Target, a NUDIX hydrolase from bacteria (possibly one domain of it): MHDYPYHIVAVMGVVTNSEGRILLVKTERRGWEPLGGQVEAGENLIEALQREILEESGCTVTVDKLVGVYSNPAPPPKLIFAFSCSHAAGEPQPSHETSDAGWFTPEEALQMVVHQPQHVRLRDVLSHNESIIYRSYTTNPYQVLYEKRF
Binder, the nanobody that serves as the starting design: QVQLVESGGGSVQAGGSLRLSCAASGNTNGVIGVGWFRQAPGKEREGVAALPIASGKTYYADSVKGRFTVSLDNAKNTVYLQMNSLKPEDTALYYCAASERPAKGKYLEASSYDYWGQGTQVTVSA

Backbone model:
């Protein structure tokens, strides 16, 4: 058996309700952030995103569009897929991993998400048109290595 | 909870410079904005400088623009206020402030901030 190179595969969702507000959760590690997490064996990206959103906030969603693909090649390497989502049911509530959850206007959300990679992904989803963005980046410091729209 | 401790205050002659520091501790991961305020005797606390963390854009009171610079060192959880070309009118107790709430464009208003330090005195003599 060959050992294949691996990336951590993760998903992120920007969830909007009927009033145009954005769902955020608060974590100890990063403060306020959009919902998401790692993709587990046996689930596809959509399943992972819906599971993570439910676990973190108690909400169910429809996943609308793939907005961007984000590659951090530095160890541990990550490949992140960001989606726009629509709230379907459930009231936001904290979970085992989150200390708070709630609805915020887009302007509020852009002030509250301060972790740079998440901030720019949130901005990409909020400004999304028809093209899909690909961005490769690093952290510590945050730097864009390559960016293209498809 | 976030704790803020200012330092670097002191006495200086007009035209001089001081750099204030504000060390943040506790659970700082929820902080989305930082700022500096000042209060002269008999006056209300007024905003001096602000730095919303997500945008990194800085805001200043008109009376200090071009003379004061706010900055943040994330690695040290420390906010700085570099004060140049100091005037006697800058004499005040200076406070560091932090917010976990959006400011809605009111970055220099005290009501936008949740946590406050005890203050450090700056005295500028003629």
């Amino acid at each position: 058996m060959h050992d294949y190179p691996y990336h951590i595969v993760a998903v992120m969702g920007v969830v909007t309700n009927s009033e145009g507000r954005i769902l955020l959760v608060k974590t100890e590690r990063r403060g306020w952030e959009p919902l998401g997490g790692q993709v587990e064996a046996g689930e596809n990206l959509i399943e992972a995103l819906q599971r993570e959103i439910l676990e973190e906030s108690g909400c169910t969603v429809t996943v609308d569009k793939l907005v961007g693909v984000y590659s951090n090649p530095a160890p541990p390497p990550k490949l992140i897929f960001a989606f726009s989502c629509s709230h379907a049911a459930g009231e936001p509530q904290p979970s085992h991993e989150t200390s708070d959850a709630g609805w915020f206007t887009p302007e509020e959300a852009l002030q509250m998400v301060v972790h740079q990679p998440q901030h720019v992904r949130l901005r990409d989803v909020l400004s999304h048109n028809e093209s899909i963005i690909y961005r490769s980046y690093t952290t510590n410091p945050y730097q864009v290595l390559y960016e293209k729209r498809f | 909870q976030v704790q803020l401790v200012e330092s670097g205050g002191g006495s200086v002659q007009a035209g001089g410079s001081l750099r204030l520091s504000c060390a943040a501790s506790g659970n700082t991961n929820g902080v989305i904005g930082v700022g500096w305020f000042r209060q002269a005797p008999g006056k209300e606390r007024e905003g001096v400088a602000a730095l919303p963390i997500a945008s990194g854009k800085t805001y200043y009171a008109d009376s200090v623009k071009g003379r004061f610079t706010v900055s943040l060192d994330n690695a040290k959880n420390t906010v700085y206020l570099q004060m140049n070309s100091l005037k006697p009118e800058d004499t005040a107790l200076y406070y560091c402030a932090a917010s976990e709430r959006p400011a809605k464009g009111k970055y220099l208003e005290a009501s936008s901030y949740d946590y406050w330090g005890q203050g450090t005195q700056v005295t500028v003599s003629a």

Residues are numbered sequentially along each chain as shown, not by an antibody scheme. NUDIX hydrolases typically cleave nucleoside diphosphates linked to some other group. The site of interest combines a helical stretch of the target, including Glu107, Glu108, Gln111 and Met112, with the neighbouring loop residues Val113 and Val114 and a strand-and-loop patch around Lys26, Glu28, Arg29, Arg30 and Gly31. It therefore offers acidic, basic and greasy surface close together. Structures and binding outcomes here are all computed, none has been measured, and any of them may be mistaken.

In the starting pose, CDR1 of the nanobody reaches the strand-and-loop patch through Asn27 and Asn29, while Ile32 lies against Met112 and Val114. CDR2 adds Ile53 and Ala54 near Val114. CDR3 brings Glu100 to Lys26, and Pro102, Ala103 and Lys104 to the helix. Each round applies its replacements to the incumbent, the best design so far.

Round 1 combines p.Gly30Ser, p.Ile53Thr and p.Tyr107Leu. In the incumbent, Gly30 in CDR1 makes slight contact with the target's Lys26 and Gly31, Ile53 in CDR2 packs against Val114, and Tyr107 in CDR3 grazes Gln111. Our model suggests that the trio hinders recognition of the target, so the starting design stays. The model finds no reliable placement for the variant, leaving no new contacts to read. One plausible contributor is Thr53, which is more polar than isoleucine and so a poorer match for Val114, but the three changes cannot be separated.

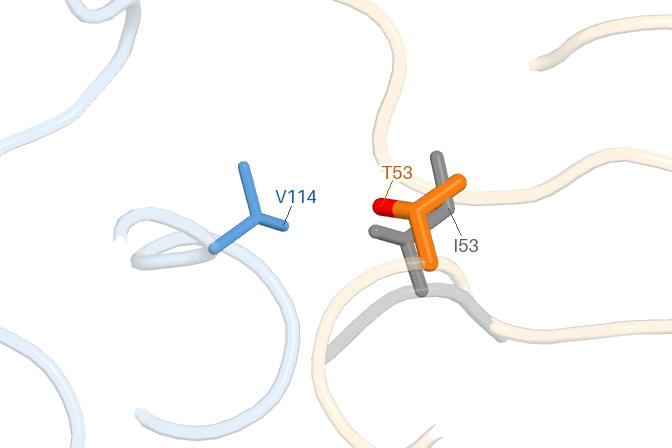
Binder replacement p.Ile53Thr near the target's Val114, with the variant laid onto the earlier pose; old side chain gray, new one orange, target residue blue. Here and below, any dashes link polar atoms that lie close in one sampled model; the description keeps to bonds found in a majority of the models.

Round 2 pairs p.Pro102Thr with p.Tyr107Gln, both in CDR3. Pro102 rests on Glu108 and Met112 of the target, and Tyr107 again only skims Gln111. The double variant is likely to bind the target less avidly than the incumbent, which is kept. Its predicted pose is too uncertain to show what either new side chain does. Threonine is more polar than proline and may suit Met112 less well, though glutamine at 107 could equally be at fault.

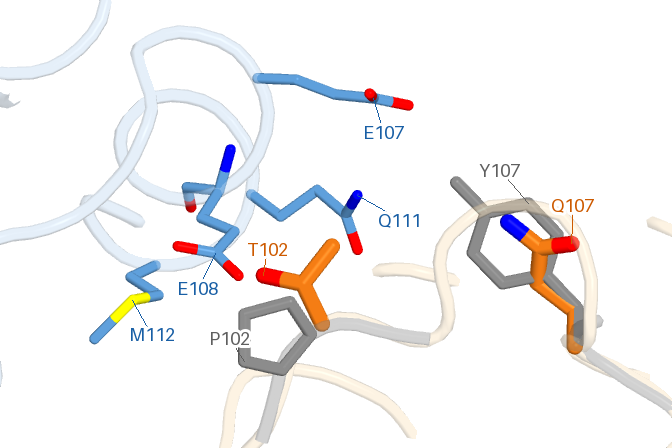
Binder replacements p.Pro102Thr and p.Tyr107Gln, laid onto the earlier pose, with the target's Glu107, Glu108, Gln111 and Met112.

Round 3 brings p.Asn27Gln, p.Ile32Gln and p.Tyr107Phe. Asn27 hydrogen-bonds to the target's Glu28, Ile32 sits against Met112 and Val114, and Tyr107 has its light contact with Gln111. The verdict on this entry is an impaired binder, again as a prediction, and the incumbent is unchanged. No dependable arrangement emerges for the new side chains. The likeliest problem is Gln32, which sets a polar amide against two nonpolar target residues, but neither of the other replacements is cleared.

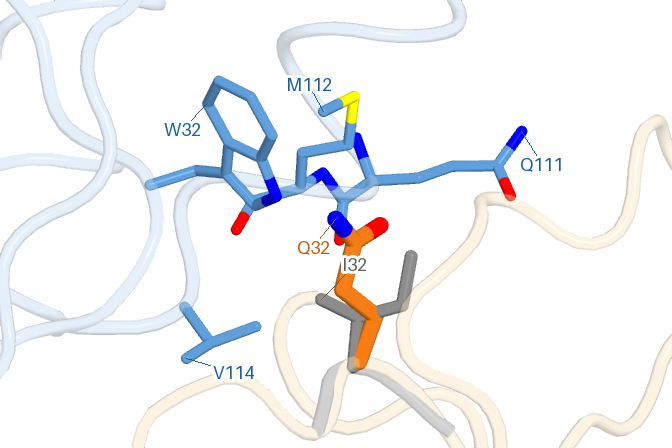
Binder replacement p.Ile32Gln, laid onto the earlier pose, with the target's Trp32, Gln111, Met112 and Val114.

Round 4 tests p.Pro102Met with p.Lys104Leu in CDR3. Pro102 packs on Glu108 and Met112, and Lys104 forms a salt bridge with Glu108. With both replacements, the overall complex seems more loosely bound in the model, and the starting design remains in place. The prediction gives no trustworthy pose for Met102 or Leu104. Leucine cannot keep the salt bridge, which may matter, but methionine is as nonpolar as proline, so polarity does not explain a problem at 102.

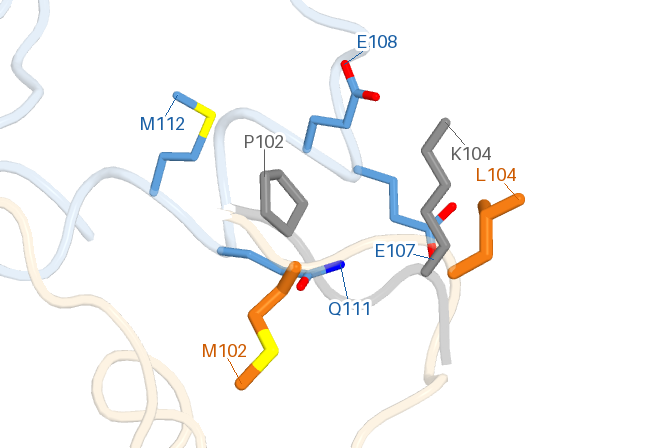
Binder replacements p.Pro102Met and p.Lys104Leu, laid onto the earlier pose, with the target's Glu107, Glu108, Gln111 and Met112.

Round 5 keeps Pro102 and joins p.Lys104Leu to p.Val31Thr. Val31, in CDR1, lightly touches the target's Val114; Lys104 still has its salt bridge with Glu108. Against the target, this pair is predicted to make for a better binder, and both replacements are carried forward. Thr31 keeps the light touch on Val114. Leu104 packs on Glu107 and Glu108, and its backbone hydrogen-bonds to Gln111, to which Tyr107 now also hydrogen-bonds. Asn29 loses its contacts with Arg29 but keeps its hydrogen bond to the backbone of Glu28. Packing by leucine may make up for the lost salt bridge, though Thr31 may share the credit. Since p.Lys104Leu appears in both this round and the last, p.Pro102Met comes under some suspicion there.

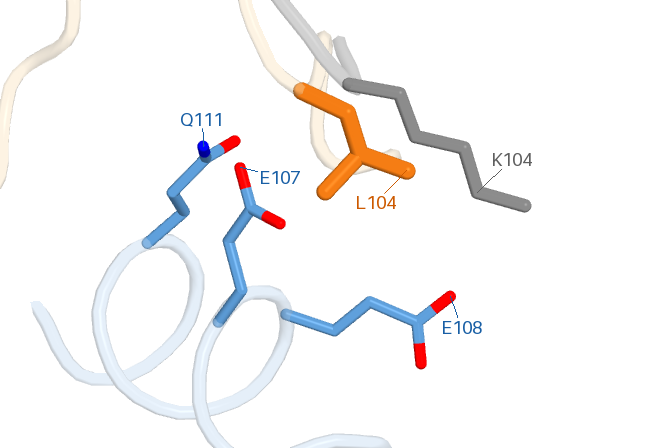
Binder replacement p.Lys104Leu with the target's Glu107, Glu108 and Gln111.

Round 6 changes three residues of the new incumbent: p.Asn29Gln, p.Thr31Asp and p.Leu104His. Asn29 hydrogen-bonds to the backbone of the target's Glu28, Thr31 brushes Val114, and Leu104 has the helix contacts just described. It seems that this variant binds the target far less strongly than the incumbent, which holds its place. The model cannot settle how the altered loops would sit. Asp31 would bring a charge to nonpolar Val114, and His104 is more polar than the leucine it replaces; either could contribute to the predicted loss, as could Gln29.

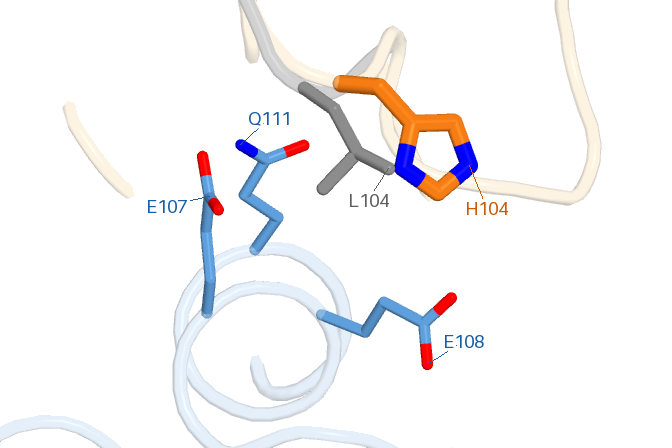
Binder replacement p.Leu104His, laid onto the earlier pose, with the target's Glu107, Glu108 and Gln111.

Round 7 returns position 31 to its original residue with p.Thr31Val and adds p.Leu104Gly. Thr31 only grazes Val114, whereas Leu104 packs on Glu107 and Glu108 and bonds to Gln111 through its backbone. Our model suggests that the pair hinders recognition of the target, and neither replacement is kept. The variant's contacts remain unresolved. Glycine has no side chain to pack on the two glutamates, which makes p.Leu104Gly the more likely cause, though p.Thr31Val is not ruled out.

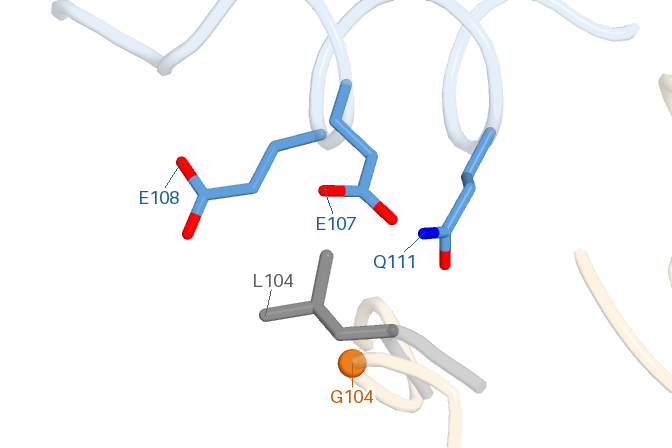
Binder replacement p.Leu104Gly with the target's Glu107, Glu108 and Gln111.

Round 8 couples p.Ala54Thr in CDR2 with p.Pro102His in CDR3. Ala54 packs on the target's Gln111 and Val114; Pro102, in this incumbent, lies against Glu108, Gln111 and Met112. The double variant is likely to bind the target far less avidly than the incumbent, so the design does not change. There is no firm pose from which to judge the replacements. Both put a larger, more polar side chain where a nonpolar one packs, which may be the shared weakness.

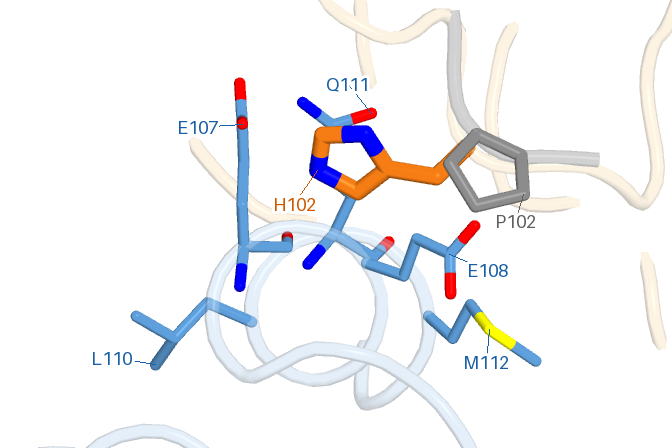
Binder replacement p.Pro102His, laid onto the earlier pose, with the target's Glu107, Glu108, Leu110, Gln111 and Met112.

Round 9 introduces p.Thr31Arg and p.Glu100Tyr. Thr31 has its slight contact with Val114, and Glu100 in CDR3 forms a salt bridge with the target's Lys26. The verdict on this entry is a badly impaired binder, as far as the model can tell, and the incumbent continues. Where the two new side chains end up is unclear. Tyrosine carries no negative charge to pair with Lys26, a reasonable explanation for at least part of the loss, while Arg31 adds a positive charge whose effect cannot be isolated.

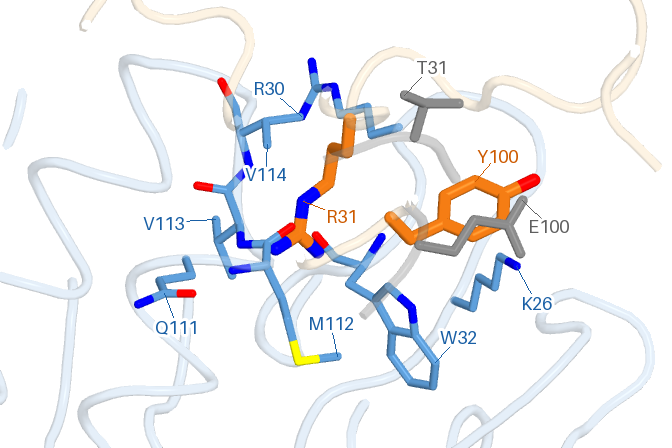
Binder replacements p.Glu100Tyr and p.Thr31Arg, laid onto the earlier pose, with the target's Lys26, Arg30, Trp32, Gln111, Met112, Val113 and Val114.

Round 10 applies p.Thr31Ile, p.Ala54Arg and p.Pro102Asp. Thr31 skims Val114, Ala54 packs on Gln111 and Val114, and Pro102 packs on Glu108, Gln111 and Met112. With these three changes, the overall complex seems much more loosely bound in the prediction, and none is retained. The computed interface is again unresolved. Asp102 would put a negative charge near the target's Glu108, and Arg54 a long, charged side chain where a small one fits; both are plausible liabilities.

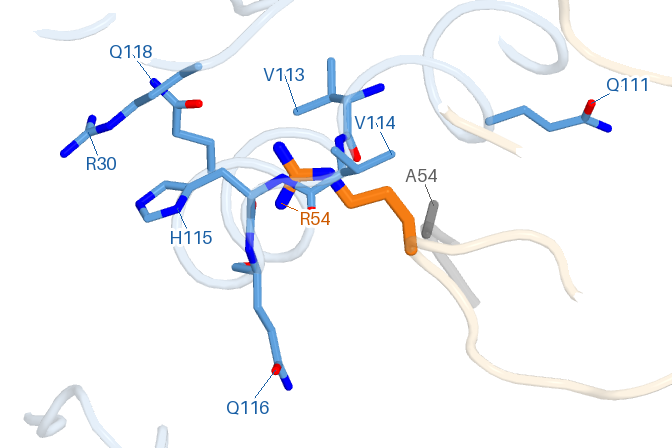
Binder replacement p.Ala54Arg, laid onto the earlier pose, with the target's Arg30, Gln111, Val113, Val114, His115, Gln116 and Gln118.

Round 11 alters two glycines, with p.Gly33Ala in CDR1 and p.Gly105Asp in CDR3. Gly33 has no lasting contact with the target, and Gly105 just reaches Gln111. Against the target, the pair is predicted to make for a better binder, and both replacements join the incumbent. Neither Ala33 nor Asp105 holds a steady contact. The shifts are elsewhere: Asn29 regains its hydrogen bond to the backbone of Arg29 and packs on Arg29 and Arg30, while Ile32 gives up Val114. The firmer hold of Asn29 may help, but the contacts do not show how either replacement brings it about.

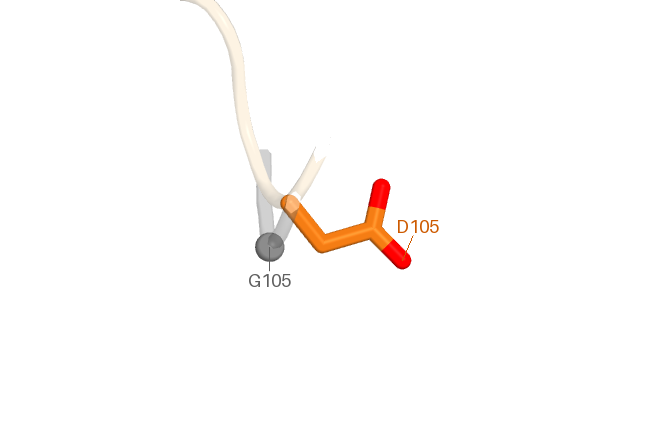
Binder replacement p.Gly105Asp, with no target residue close enough to be drawn.

Round 12 makes three replacements: p.Ile53Leu and p.Ser55Asn in CDR2, and p.Ser99Ala in CDR3. Ile53 packs on the target's Val114; Ser55 and Ser99 have no steady contact. It seems that this variant binds the target more strongly than the incumbent, and all three changes are taken up. Leu53 still packs on Val114, Asn55 and Ala99 remain without steady contacts, and Ile32 rests on Val114 once more. That recovered nonpolar contact may contribute, though the gain cannot be assigned to any one replacement.

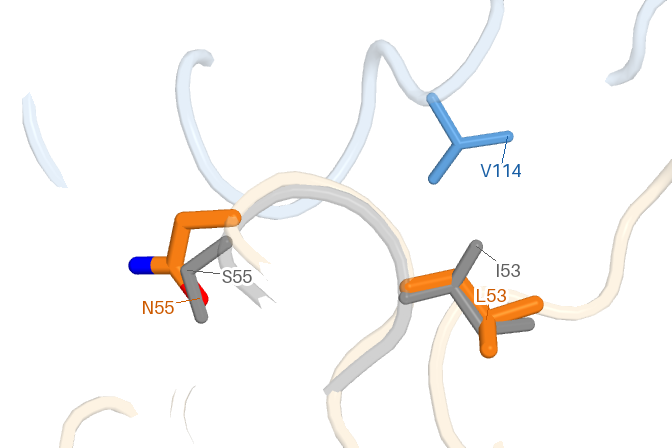
Binder replacements p.Ile53Leu and p.Ser55Asn with the target's Val114.

Round 13 brings back p.Gly30Ser, now with p.Pro52Gly and p.Lys57Thr in CDR2. Gly30 makes its slight contact with the target's Lys26 and Gly31, while Pro52 and Lys57 have no steady contact. Our model suggests that the trio enhances recognition of the target, and this variant becomes the incumbent. Ser30 touches the same two residues as lightly as glycine did, and Gly52 and Thr57 stay clear of steady contact. The listed contacts do not explain the gain. They do show that Ser30 is tolerated in this setting, so p.Gly30Ser need not have caused the loss in round 1.

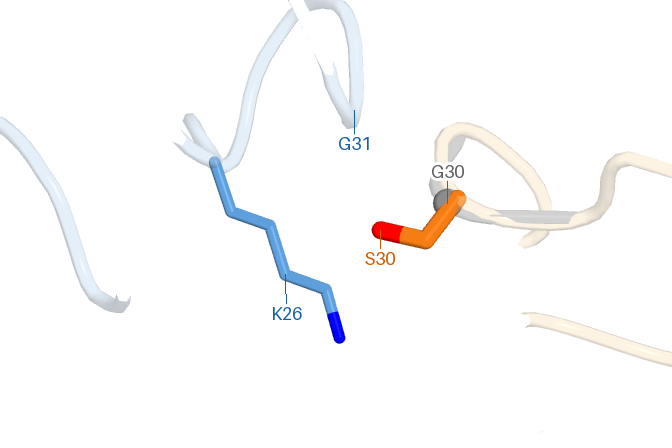
Binder replacement p.Gly30Ser with the target's Lys26 and Gly31.

Round 14 combines p.Asn29Gly, p.Thr31Ile and p.Tyr107Asn. Asn29 hydrogen-bonds to the backbone of Glu28 and Arg29 and packs on Arg29 and Arg30, Thr31 grazes Val114, and Tyr107 both packs on and hydrogen-bonds to Gln111. The triple variant is likely to bind the target far less avidly than the incumbent, which is retained. Gly29 has only a backbone-to-backbone hydrogen bond with the target's Gly31, Ile31 keeps the light touch on Val114, and Asn107 has no steady contact. Pro102 gains packing on Gln111. The loss of the Asn29 and Tyr107 side-chain contacts probably outweighs that gain.

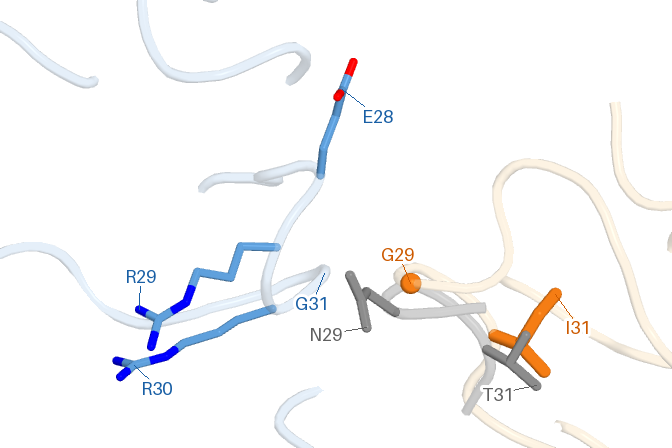
Binder replacements p.Asn29Gly and p.Thr31Ile with the target's Glu28, Arg29, Arg30 and Gly31.

Round 15 puts two arginines into CDR3, p.Leu104Arg and p.Tyr107Arg. Leu104 packs on Glu107 and Glu108 and its backbone bonds to Gln111, the residue Tyr107 also holds. The verdict on this entry is a severely impaired binder, by prediction, and the incumbent stands. Arg104 has no steady contact despite the acidic residues nearby, and Arg107 merely brushes Gln111. Pro102 again picks up packing on Gln111. Opposite charge alone does not appear to replace the contacts that leucine and tyrosine made.

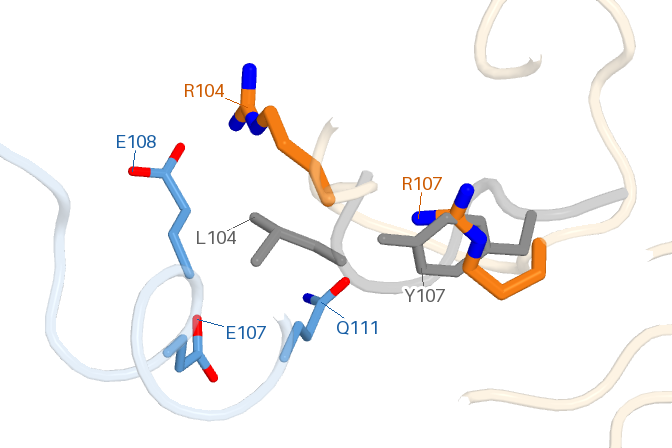
Binder replacements p.Leu104Arg and p.Tyr107Arg with the target's Glu107, Glu108 and Gln111.

Round 16 joins p.Asn29Tyr, p.Leu53Ile and p.Leu104Asp. Asn29 holds the stretch from Glu28 to Arg30, Leu53 packs on Val114, and Leu104 lies against the two helix glutamates. With these replacements, the overall complex seems much more loosely bound in the model, and the design is left as it was. The variant's pose cannot be relied on. Asp104 would bring a negative charge towards Glu107 and Glu108, a likely source of repulsion, but Tyr29 may also do harm.

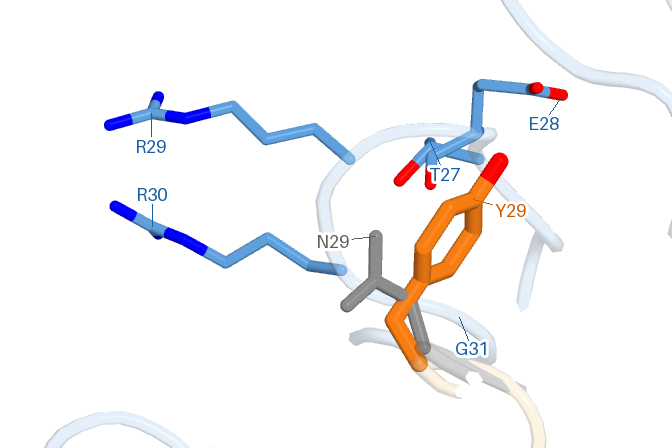
Binder replacement p.Asn29Tyr, laid onto the earlier pose, with the target's Thr27, Glu28, Arg29, Arg30 and Gly31.

Round 17 tries p.Leu104Arg again, this time with p.Gly52Leu. Gly52 has no steady contact, while Leu104 keeps its packing on Glu107 and Glu108 and its backbone bond to Gln111. Against the target, the pair is predicted to make for a much worse binder, and the incumbent survives. Leu52 packs on Gln111, and Arg104 does form a salt bridge with Glu108, but it also comes near the target's Arg21, a like charge. Ala103 loses its backbone hydrogen bond to Gln111. The new salt bridge probably fails to repay those costs.

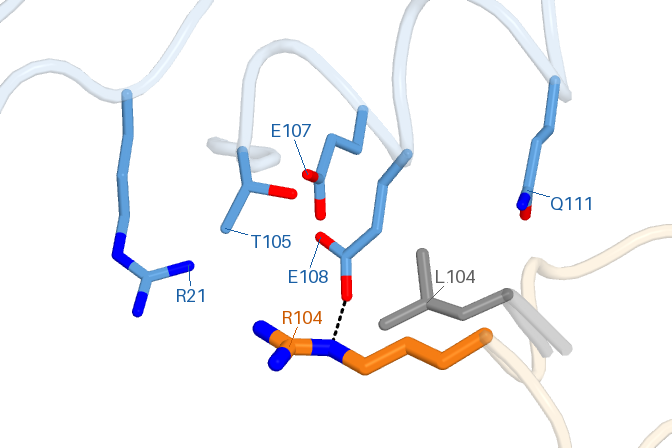
Binder replacement p.Leu104Arg with the target's Arg21, Thr105, Glu107, Glu108 and Gln111.

Round 18 shortens two side chains, with p.Asn29Ala and p.Tyr107Ser. Asn29 has its hydrogen bonds to the backbone of Glu28 and Arg29 and its packing on Arg29 and Arg30; Tyr107 packs on and hydrogen-bonds to Gln111. It seems that this variant binds the target less strongly than the incumbent, and it is set aside. Ala29 keeps only packing on Arg30, and Ser107 has no steady contact. Alanine cannot make the side-chain hydrogen bonds of asparagine, a probable part of the loss, with the missing tyrosine contacts another.

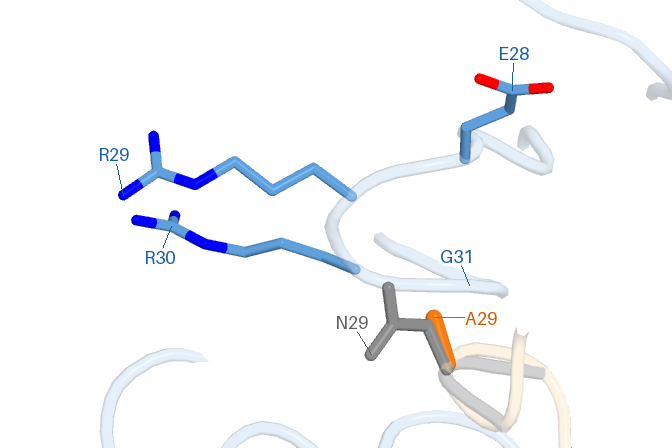
Binder replacement p.Asn29Ala with the target's Glu28, Arg29, Arg30 and Gly31.

The best design overall is therefore the one from round 13, predicted to bind far better than the starting nanobody: QVQLVESGGGSVQAGGSLRLSCAASGNTNSTIAVGWFRQAPGKEREGVAALGLANGTTYYADSVKGRFTVSLDNAKNTVYLQMNSLKPEDTALYYCAAAERPALDKYLEASSYDYWGQGTQVTVSA

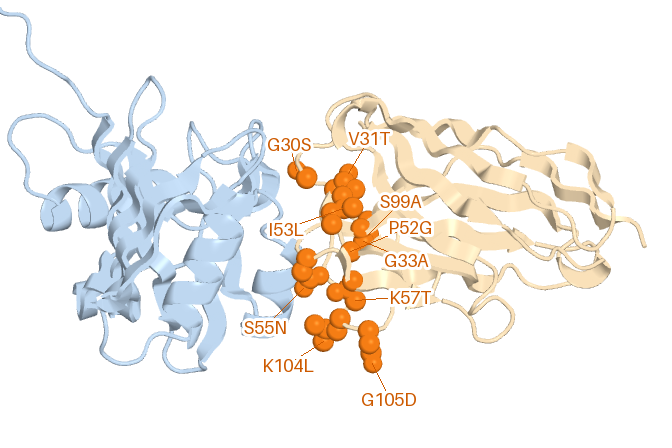
The whole final complex, target pale blue and binder pale orange, with the side chains that differ from the start as orange spheres.

Taken together, the predictions favor a binder that meets each part of this site with a different chemistry. At position 29 they favor asparagine, whose side chain hydrogen-bonds to the backbone of the target's Glu28 and Arg29; glutamine, glycine, tyrosine and alanine all appear in weaker variants, though always with other changes. Near Met112 and Val114, they favor nonpolar side chains at 32 and 53, with isoleucine at 32 and either isoleucine or leucine at 53, and a small alanine at 54. Polar or bulky substitutes there look risky. Position 100 should keep a negative charge for Lys26.

Along the helix, Pro102 is worth leaving alone, since threonine, methionine, histidine and aspartate all accompany predicted losses. Ala103 contributes through its backbone, so changes nearby should not disturb it. At 104 the predictions favor leucine packed on Glu107 and Glu108. Lysine can pair with Glu108 in the starting design, but glycine, histidine, aspartate and arginine all fall in losing combinations, and arginine does so even with a salt bridge. Tyr107 is best kept for its contacts with Gln111; none of its six substitutes appears in an improved design, although none is tested alone.

The residues without steady contacts deserve a humbler reading. Replacements at 33, 52, 55, 57, 99 and 105 accompany predicted gains, but always in groups, and the contacts do not reveal which of them matter. What to avoid is clearer: negative charge facing the helix glutamates, polar groups set against Met112 and Val114, and the loss of the Asn29 and Tyr107 side chains.